Scientist: The target is a FAS1-like dehydratase domain-containing protein from Candidatus Lokiarchaeota archaeon: MKMDPEEIKKNAEFLINRVSGMEIPGSVRFRCKYKHMVRFAKCFGIEDPKYVGPEESEIIACPAFANAFSAKLYVNMATISFEQDGKKRGFLLDYKKLLHAANEYDWEGCVKIKPGDVLTINGEIGNLWVNEKMRLFGEIFQTVKNQNGELVCKVKSIATIAPGGY

The starting minibinder is: RRRRYRVEVRFFRDDNGDPKAEVDVYDEDGNLLLSVTRNADGDALRVKLPDGVIVSIFVLEDDDGFVIATVVVINKDGDIDVFNVFFQ

The two are predicted to dock like this:
Amino acid sequence: MKMDPEEIKKNAEFLINRVSGMEIPGSVRFRCKYKHMVRFAKCFGIEDPKYVGPEESEIIACPAFANAFSAKLYVNMATISFEQDGKKRGFLLDYKKLLHAANEYDWEGCVKIKPGDVLTINGEIGNLWVNEKMRLFGEIFQTVKNQNGELVCKVKSIATIAPGGY
Amino acid sequence: RRRRYRVEVRFFRDDNGDPKAEVDVYDEDGNLLLSVTRNADGDALRVKLPDGVIVSIFVLEDDDGFVIATVVVINKDGDIDVFNVFFQ
Repeated sequence: MKMDPEEIKKNAEFLINRVSGMEIPGSVRFRCKYKHMVRFAKCFGIEDPKYVGPEESEIIACPAFANAFSAKLYVNMATISFEQDGKKRGFLLDYKKLLHAANEYDWEGCVKIKPGDVLTINGEIGNLWVNEKMRLFGEIFQTVKNQNGELVCKVKSIATIAPGGY
Repeated sequence: RRRRYRVEVRFFRDDNGDPKAEVDVYDEDGNLLLSVTRNADGDALRVKLPDGVIVSIFVLEDDDGFVIATVVVINKDGDIDVFNVFFQ
């Protein structure tokens, strides 16, 4: 099932103009559990006791654990609607076509993530653009804080979707 | 850097209502390299394939019903592809 190329162009222009620079409303929460943190680290071959224990009170999340919590913001994004030409729509028409192209994590000035931490994630959309094949790309920025309001991570994500999915 | 692998993830609930993920990993030629089913309870799997490719899989449904599958594929040259597939 193929969308008309002119409709694809119109949808891209709408999204680029409407959502670039937008704050994502609301926050999402992610609870960091000891066993999930350890299992995650071991899954990727990490053996350093700092990440895998056995002392629960002394471990921190391995940096790669940010992959588990950073994707949760997309759930909150999926609840947002817009009006295009008098009709309601979400960010995307077909979320099955969404690809998550890259994440960059910034740990500078951040405290470590400990078992039991409850993370609060807030997001902002950066630039949107299309390539020559009309794939839509978007920057998503996240600020992640622990239950004490301390910064634990900043995330930059690039997501992309093929024409027909937006 | 170009991705060398394709990952497909299907979330479902089994007959007991327990959340599961079926993870399929394909090479760039479309050959199926690995197909596994994991529990979405923080289950983790690390597999070394015959050609030296390492696949690591982590699947979690959190307390809010958010489901994430993180799949990492490391080829024999050390190049890393990361796939985060999520569901609500």

Colleague: All structures and binding outcomes here are computed, not measured.

Scientist: What does Arg3Lys+Arg46Tyr+Phe66Arg do to the binder?

Colleague: Predicted affinity falls sharply, and the complex can't be modelled reliably. In the starting design, Arg3 hydrogen-bonds to the backbone of target His100, loop-adjacent Arg46 lies against target Cys43 and Gly45, and Phe66 rests on target Ala71, Lys72 and Val75. Arginine at 66 would bring positive charge to a largely nonpolar patch beside a lysine, a plausible cost.

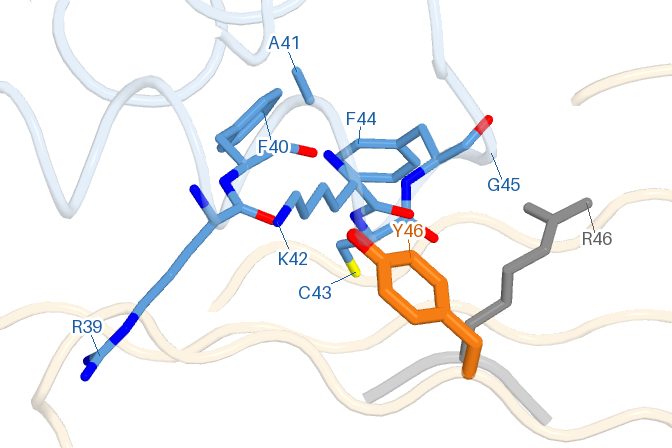
Arg46Tyr near target Cys43 and Gly45, with the old side chain gray, the new one orange and target residues blue. Only one of the repeated predictions is pictured each time, with dashes for its possible hydrogen bonds; the discussion ignores those that don't recur across predictions.

Scientist: And Phe58Trp+Phe66Leu+Asn84Ala?

Colleague: It is a much poorer predicted binder, with no dependable placement. Phe58, on a binder strand, meets His36 and Phe40 of a target helix, where tryptophan may be too bulky. Leucine shrinks the side chain at 66, and alanine cannot keep Asn84's hydrogen bond to target Asn67.

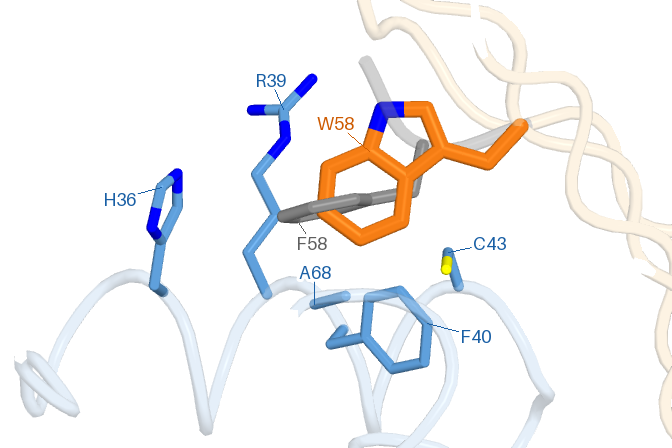
Phe58Trp with target His36, Arg39 and Phe40.

Scientist: How about Asp41Glu+Ala44Lys+Phe86Asn?

Colleague: That is predicted to bind far worse, and its position is uncertain. In a binder loop, Asp41's backbone hydrogen-bonds to target Arg39, while Ala44 nestles against Arg39 and Cys43. Lysine there might repel the arginine, and asparagine gives up Phe86's aromatic contact with target Tyr74.

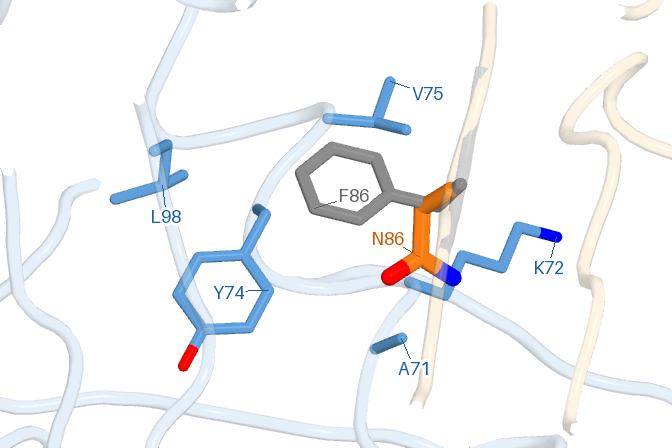
Phe86Asn near target Tyr74 and Val75.

Scientist: What happens with Asp41Phe+Phe58Glu+Ile68Ala?

Colleague: Predicted affinity drops steeply, leaving no trustworthy arrangement. Glutamate puts a charge where a ring met target Phe40, and alanine trims the strand residue that reached target Ala71. Both probably sacrifice nonpolar contact, while phenylalanine at 41 removes an acid near target Arg39.

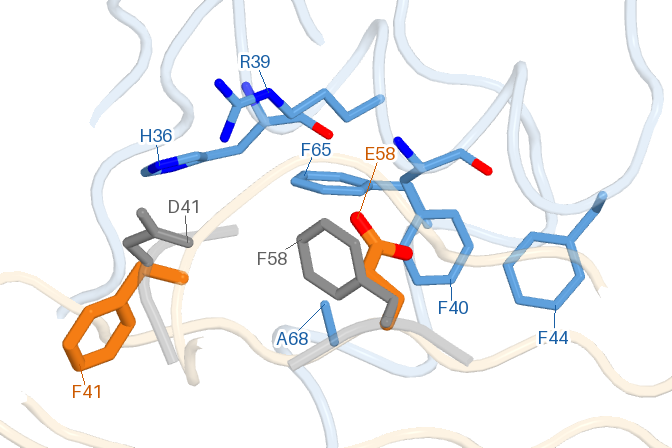
Phe58Glu and Asp41Phe around target His36, Arg39 and Phe40.

Scientist: What about Ser56Phe+Phe86Gly+Gln88Leu?

Colleague: It is predicted to be strongly deleterious, with the docking unresolved. Ser56 sits against target Cys43 and hydrogen-bonds to its backbone, so a ring may not fit. Glycine removes the side chain that met target Tyr74 and may loosen the binder's last strand. Gln88 only grazed target Val75.

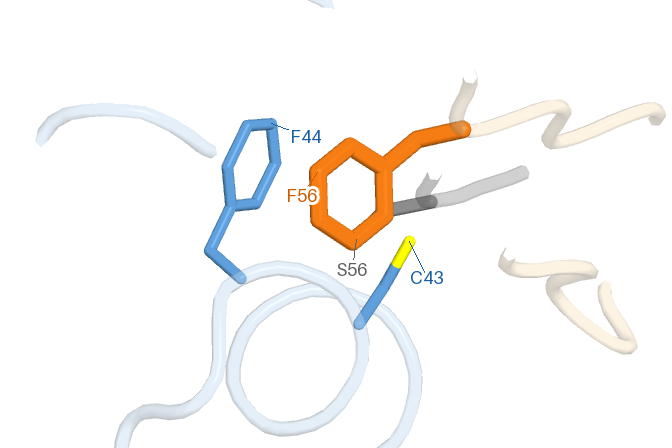
Ser56Phe beside target Cys43 and Phe44.

Scientist: And Gly42Ala+Glu61Val+Ile68Phe?

Colleague: This is predicted to bind much worse, without a reliable complex. Gly42 only brushed target His36 and Arg39, and Glu61 had no lasting contact. Phenylalanine at 68 could crowd the target helix around Ala71, though losing a loop glycine may also matter.

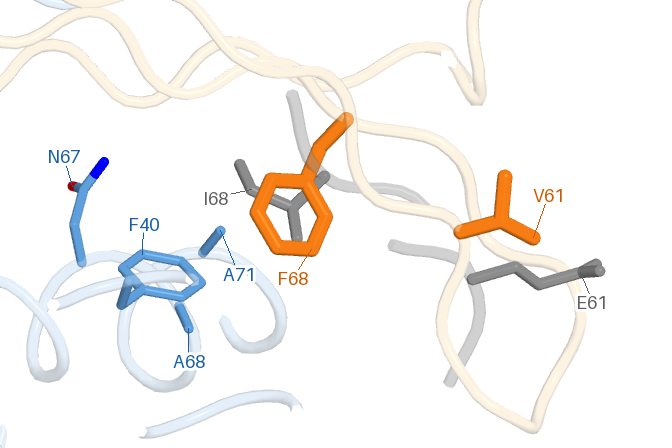
Ile68Phe and Glu61Val, with target Asn67, Ala68 and Ala71.

Scientist: How does Asp41Trp+Asp43Glu+Ile57Tyr fare?

Colleague: Predicted affinity falls a long way, and the binder has no clear placement. Asp43 and Ile57 only skimmed target Arg39 and Cys43, respectively. Tryptophan swaps a small acid for a large ring beside Arg39, which may suit that charged surface poorly.

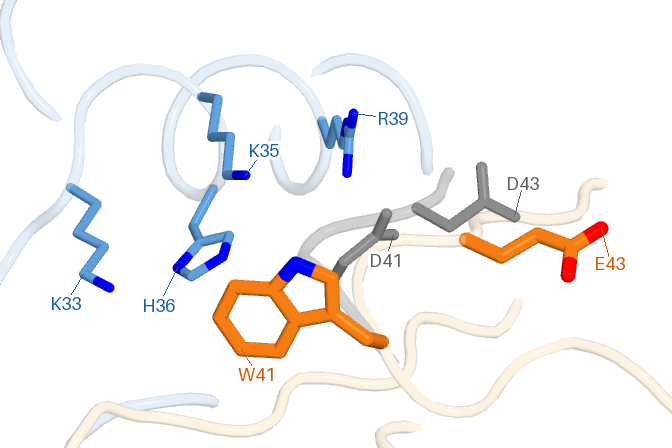
Asp41Trp and Asp43Glu near target Lys35, His36 and Arg39.

Scientist: What comes of Ser56Ala+Phe58Gln+Phe66Leu?

Colleague: A far poorer predicted binder, whose position is in doubt. Alanine cannot make Ser56's side-chain hydrogen bond, and the rings facing target Phe40 and Val75 disappear together. Losing that much nonpolar surface is a likely cause, but no change is isolated.

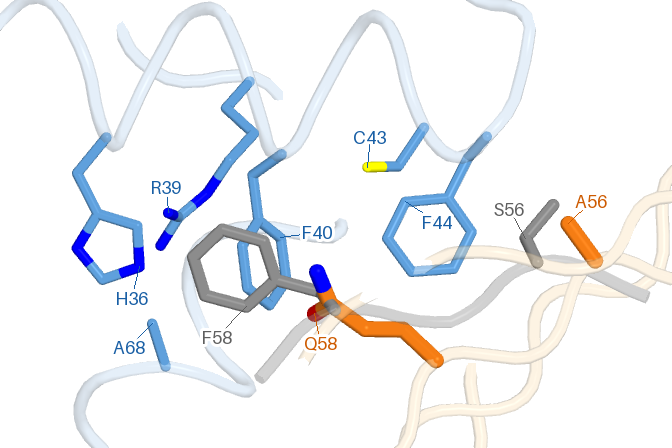
Phe58Gln and Ser56Ala with target Phe40, Cys43 and Phe44.

Scientist: And Ile68Phe+Val82Asn+Asn84Val?

Colleague: It is predicted to be highly deleterious, with no convincing complex. Position 68 again gains bulk against the target helix. Valine at 84 cannot hydrogen-bond through its side chain to target Asn67, which Val82 scarcely reached. The starting sequence remains the best design so far.

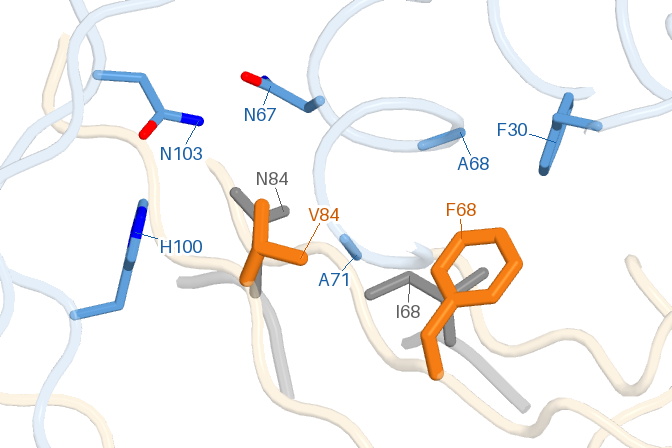
Ile68Phe and Asn84Val near target Asn67, Ala68 and Ala71.

Scientist: What does Arg6Glu+Ser56Ala+Thr70Ile do?

Colleague: Predicted affinity rises, and this becomes the best design so far. Thr70 touched target Phe40; isoleucine, on the same strand position, also reaches target Asn67 and Ala68. Ala56 gives up the hydrogen bond but now meets target Phe44 as well as Cys43. Nonpolar side chains seem to suit this patch, and Ser56Ala is evidently tolerable in this combination. Position 6 makes no steady contact either way. Elsewhere, binder Asp63 gains a salt bridge to target Arg31, and Phe58 meets target Arg39 as Ala44 leaves it.

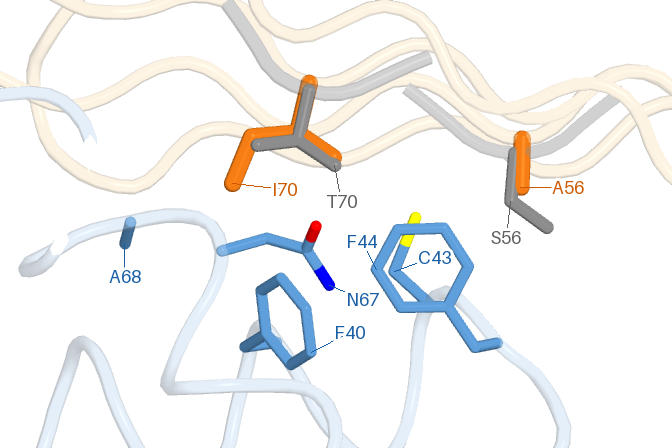
Thr70Ile and Ser56Ala with target Phe40, Cys43, Phe44 and Ala68.

Scientist: Building on that, what about Asp41Thr+Ile57Leu+Phe66Met?

Colleague: It is predicted to bind far worse, and can't be placed with confidence. Phe66 had been touching target Phe30 along with Ala71, Lys72 and Val75, and flexible methionine may not replace its flat ring. Threonine removes the charge near target Arg39, while Ile57 was marginal to the interface.

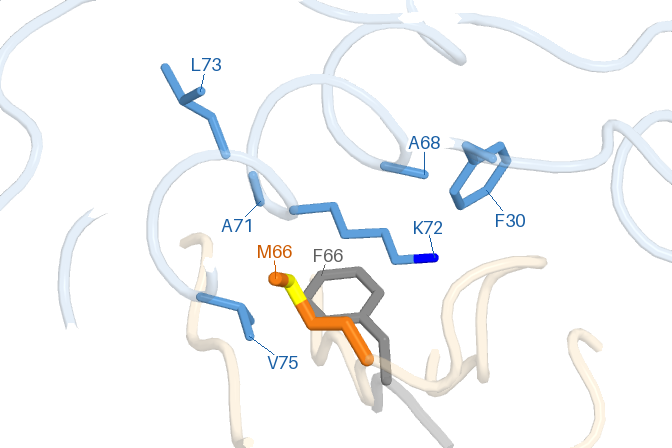
Phe66Met among target Phe30, Ala71, Lys72 and Val75.

Scientist: And Phe58Tyr+Ile68Val+Val82Leu?

Colleague: This is a better predicted binder, so all three changes carry forward. Tyr58 keeps a ring against target Arg39 and Phe40, reaches Phe44, and hydrogen-bonds to the backbone of His36. Val68 retains isoleucine's contact with target Ala68, and position 82 has no steady partner before or after. Binder Phe87 also gains contact with target Ala71. Tyrosine is an appealing explanation, but it isn't tested alone.

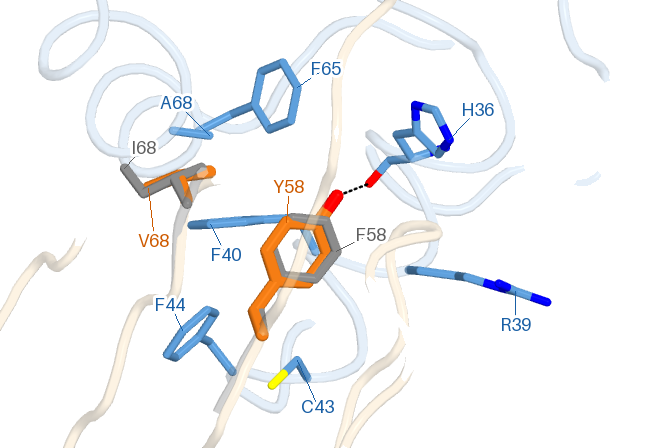
Phe58Tyr and Ile68Val with target His36, Phe40, Phe44 and Ala68.

Scientist: How about Ala44Met+Ala56Phe+Phe66Gln?

Colleague: Predicted affinity plunges, and no reliable arrangement emerges. Both alanines sit close against target Cys43, so larger side chains may push the binder away. Glutamine also makes position 66 polar where it faces target Phe30 and Val75.

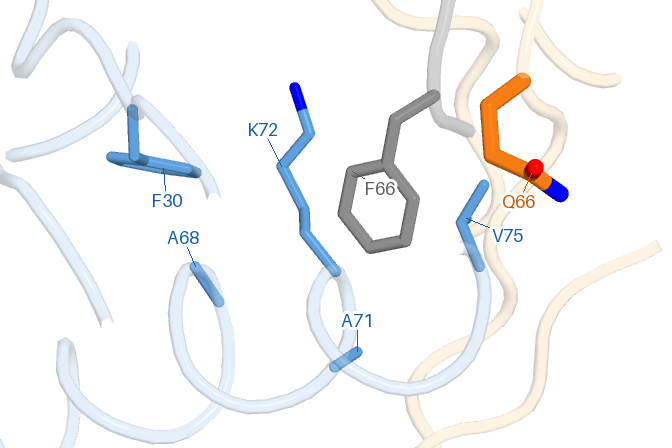
Phe66Gln near target Phe30, Ala71 and Val75.

Scientist: What happens with Asp41Glu+Asp62Gly+Ile70Ser?

Colleague: That is predicted to be severely deleterious, with uncertain docking. Glycine removes Asp62's salt bridge to target Lys72 and its contact with Phe30. Serine probably leaves a gap where Ile70 covered target Phe40. Glutamate keeps the charge that paired Asp41 with target Arg39, but alters its reach.

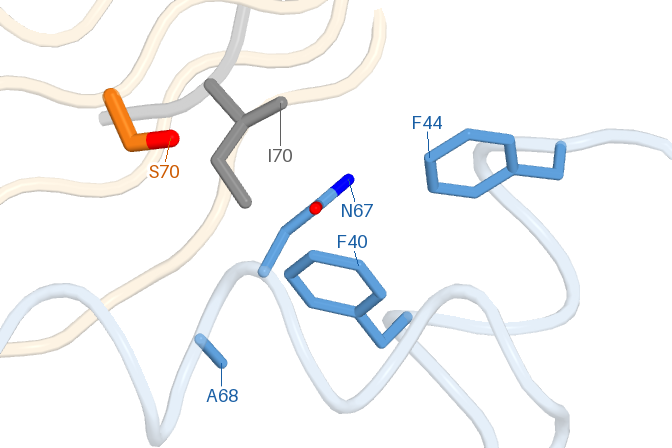
Ile70Ser beside target Phe40, Asn67 and Ala68.

Scientist: And Phe66Lys+Val68Tyr+Phe87Val?

Colleague: It is a much poorer predicted binder, lacking a credible placement. Lysine puts a like charge near target Lys72, and tyrosine may be too large against target Ala68. Valine probably cannot span target Ala71, Tyr74 and His100 as Phe87 did from the binder's last strand.

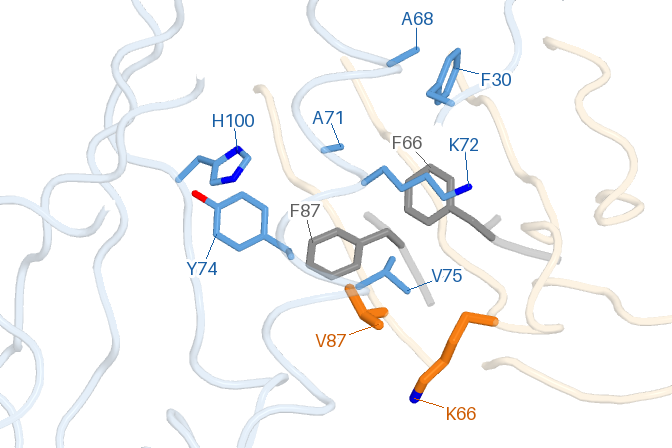
Phe87Val and Phe66Lys with target Ala71, Lys72, Tyr74 and His100.

Scientist: What does Arg46Ala+Tyr58Ala+Phe66Leu give?

Colleague: Predicted affinity falls heavily, and the complex is again indeterminate. Arg46 was hydrogen-bonding to the backbone of target Cys43, and Tyr58 to that of His36. Alanine side chains can do neither, and removing the rings at 58 and 66 likely hollows out the interface.

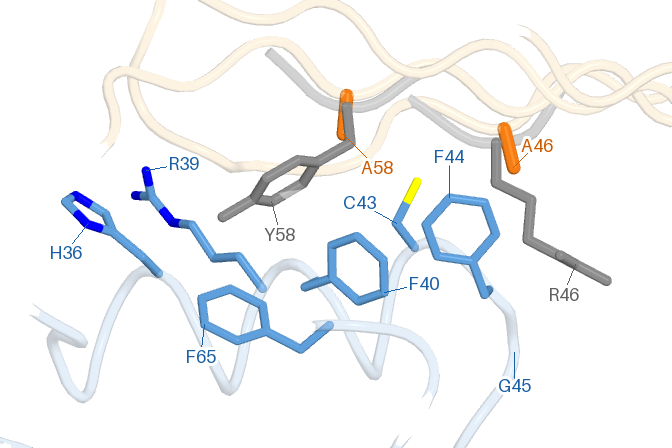
Tyr58Ala and Arg46Ala near target His36, Phe40 and Cys43.

Scientist: How does Tyr26Phe+Gly42Glu+Val72Leu fare?

Colleague: It is predicted to bind better and becomes the best design so far. Val72, on a binder strand, met target Phe44; the longer leucine also reaches Cys43, perhaps filling that patch more completely. Glu42 only brushes target Arg39, but neighbouring binder Asp43 gains a salt bridge to it. Position 26 stays without a steady contact. Tyr58 gains target Cys43 and loses its hydrogen bond, so that bond seems dispensable, while Ile70 leaves target Asn67 and Ala68.

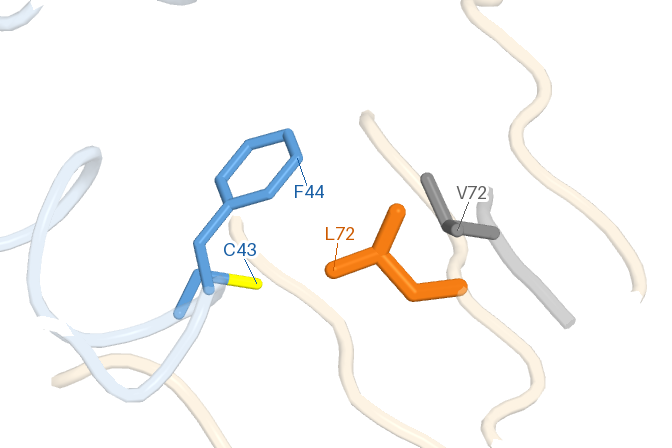
Val72Leu beside target Cys43 and Phe44.

Scientist: And Arg1Ser+Ser35Thr+Ala44Ser?

Colleague: This is predicted to bind far worse, so it isn't kept. Binder positions 1 and 35 have no steady contacts before or after, and Ser44 still touches target Cys43 as alanine did. Binder Asp62, Asp63 and Ile70 lose some contacts, while Leu82, Asn84 and Phe86 gain others. These shifts don't explain so large a fall.

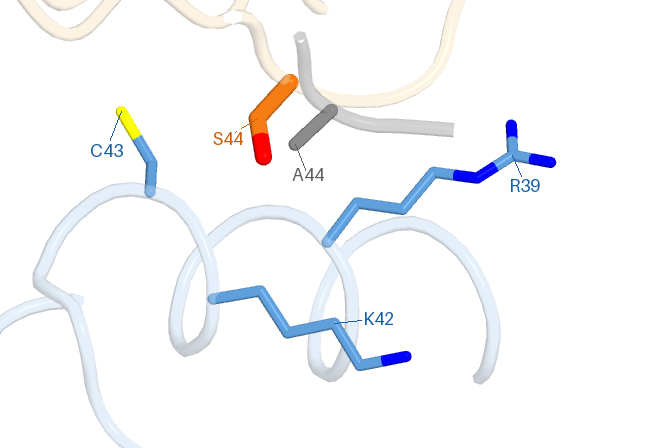
Ala44Ser near target Arg39, Lys42 and Cys43.

Scientist: Which design is best overall?

Colleague: The one combining Arg6Glu+Ser56Ala+Thr70Ile, Phe58Tyr+Ile68Val+Val82Leu and Tyr26Phe+Gly42Glu+Val72Leu. It is predicted to bind far better than the start, with a confidently modelled interface. Its sequence is: RRRRYEVEVRFFRDDNGDPKAEVDVFDEDGNLLLSVTRNADEDALRVKLPDGVIVAIYVLEDDDGFVVAIVLVINKDGDIDLFNVFFQ

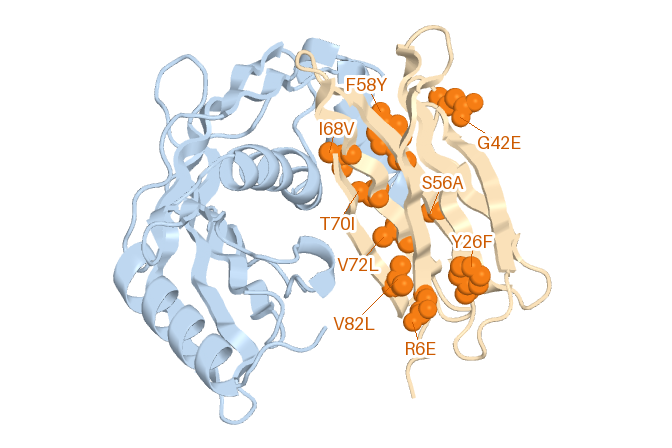
The final complex, with the target pale blue, the binder pale orange and side chains that differ from the start as orange spheres.

Scientist: So what does this target want from a binder?

Colleague: The predictions favor a nonpolar strand face laid across the target's helices, though changes always come in groups, so individual preferences are inferences. Target Phe40, Cys43 and Phe44 are best covered by a small alanine at binder position 56, tyrosine at 58, isoleucine at 70 and leucine at 72. Binder Phe66 covers target Phe30, Ala71, Lys72 and Val75, and every variant replacing it has much lower predicted affinity. Binder Phe87 adds a ring against target Tyr74, while position 68 suits a modest branched residue such as valine.

Around the edge, the predictions favor acids facing the target's basic residues: binder Asp41 with Lys35, Asp43 with Arg39, Asp62 and Asp64 with Lys72, and Asp63 with Arg31 and Lys33. Binder Ala44 stays close to target Cys43, and Arg46 hydrogen-bonds to that cysteine's backbone. The predictions argue against rings at 56 or 68, tryptophan or nonaromatic residues at 58, serine at 70, and replacing Asp41, Ala44 or Phe66.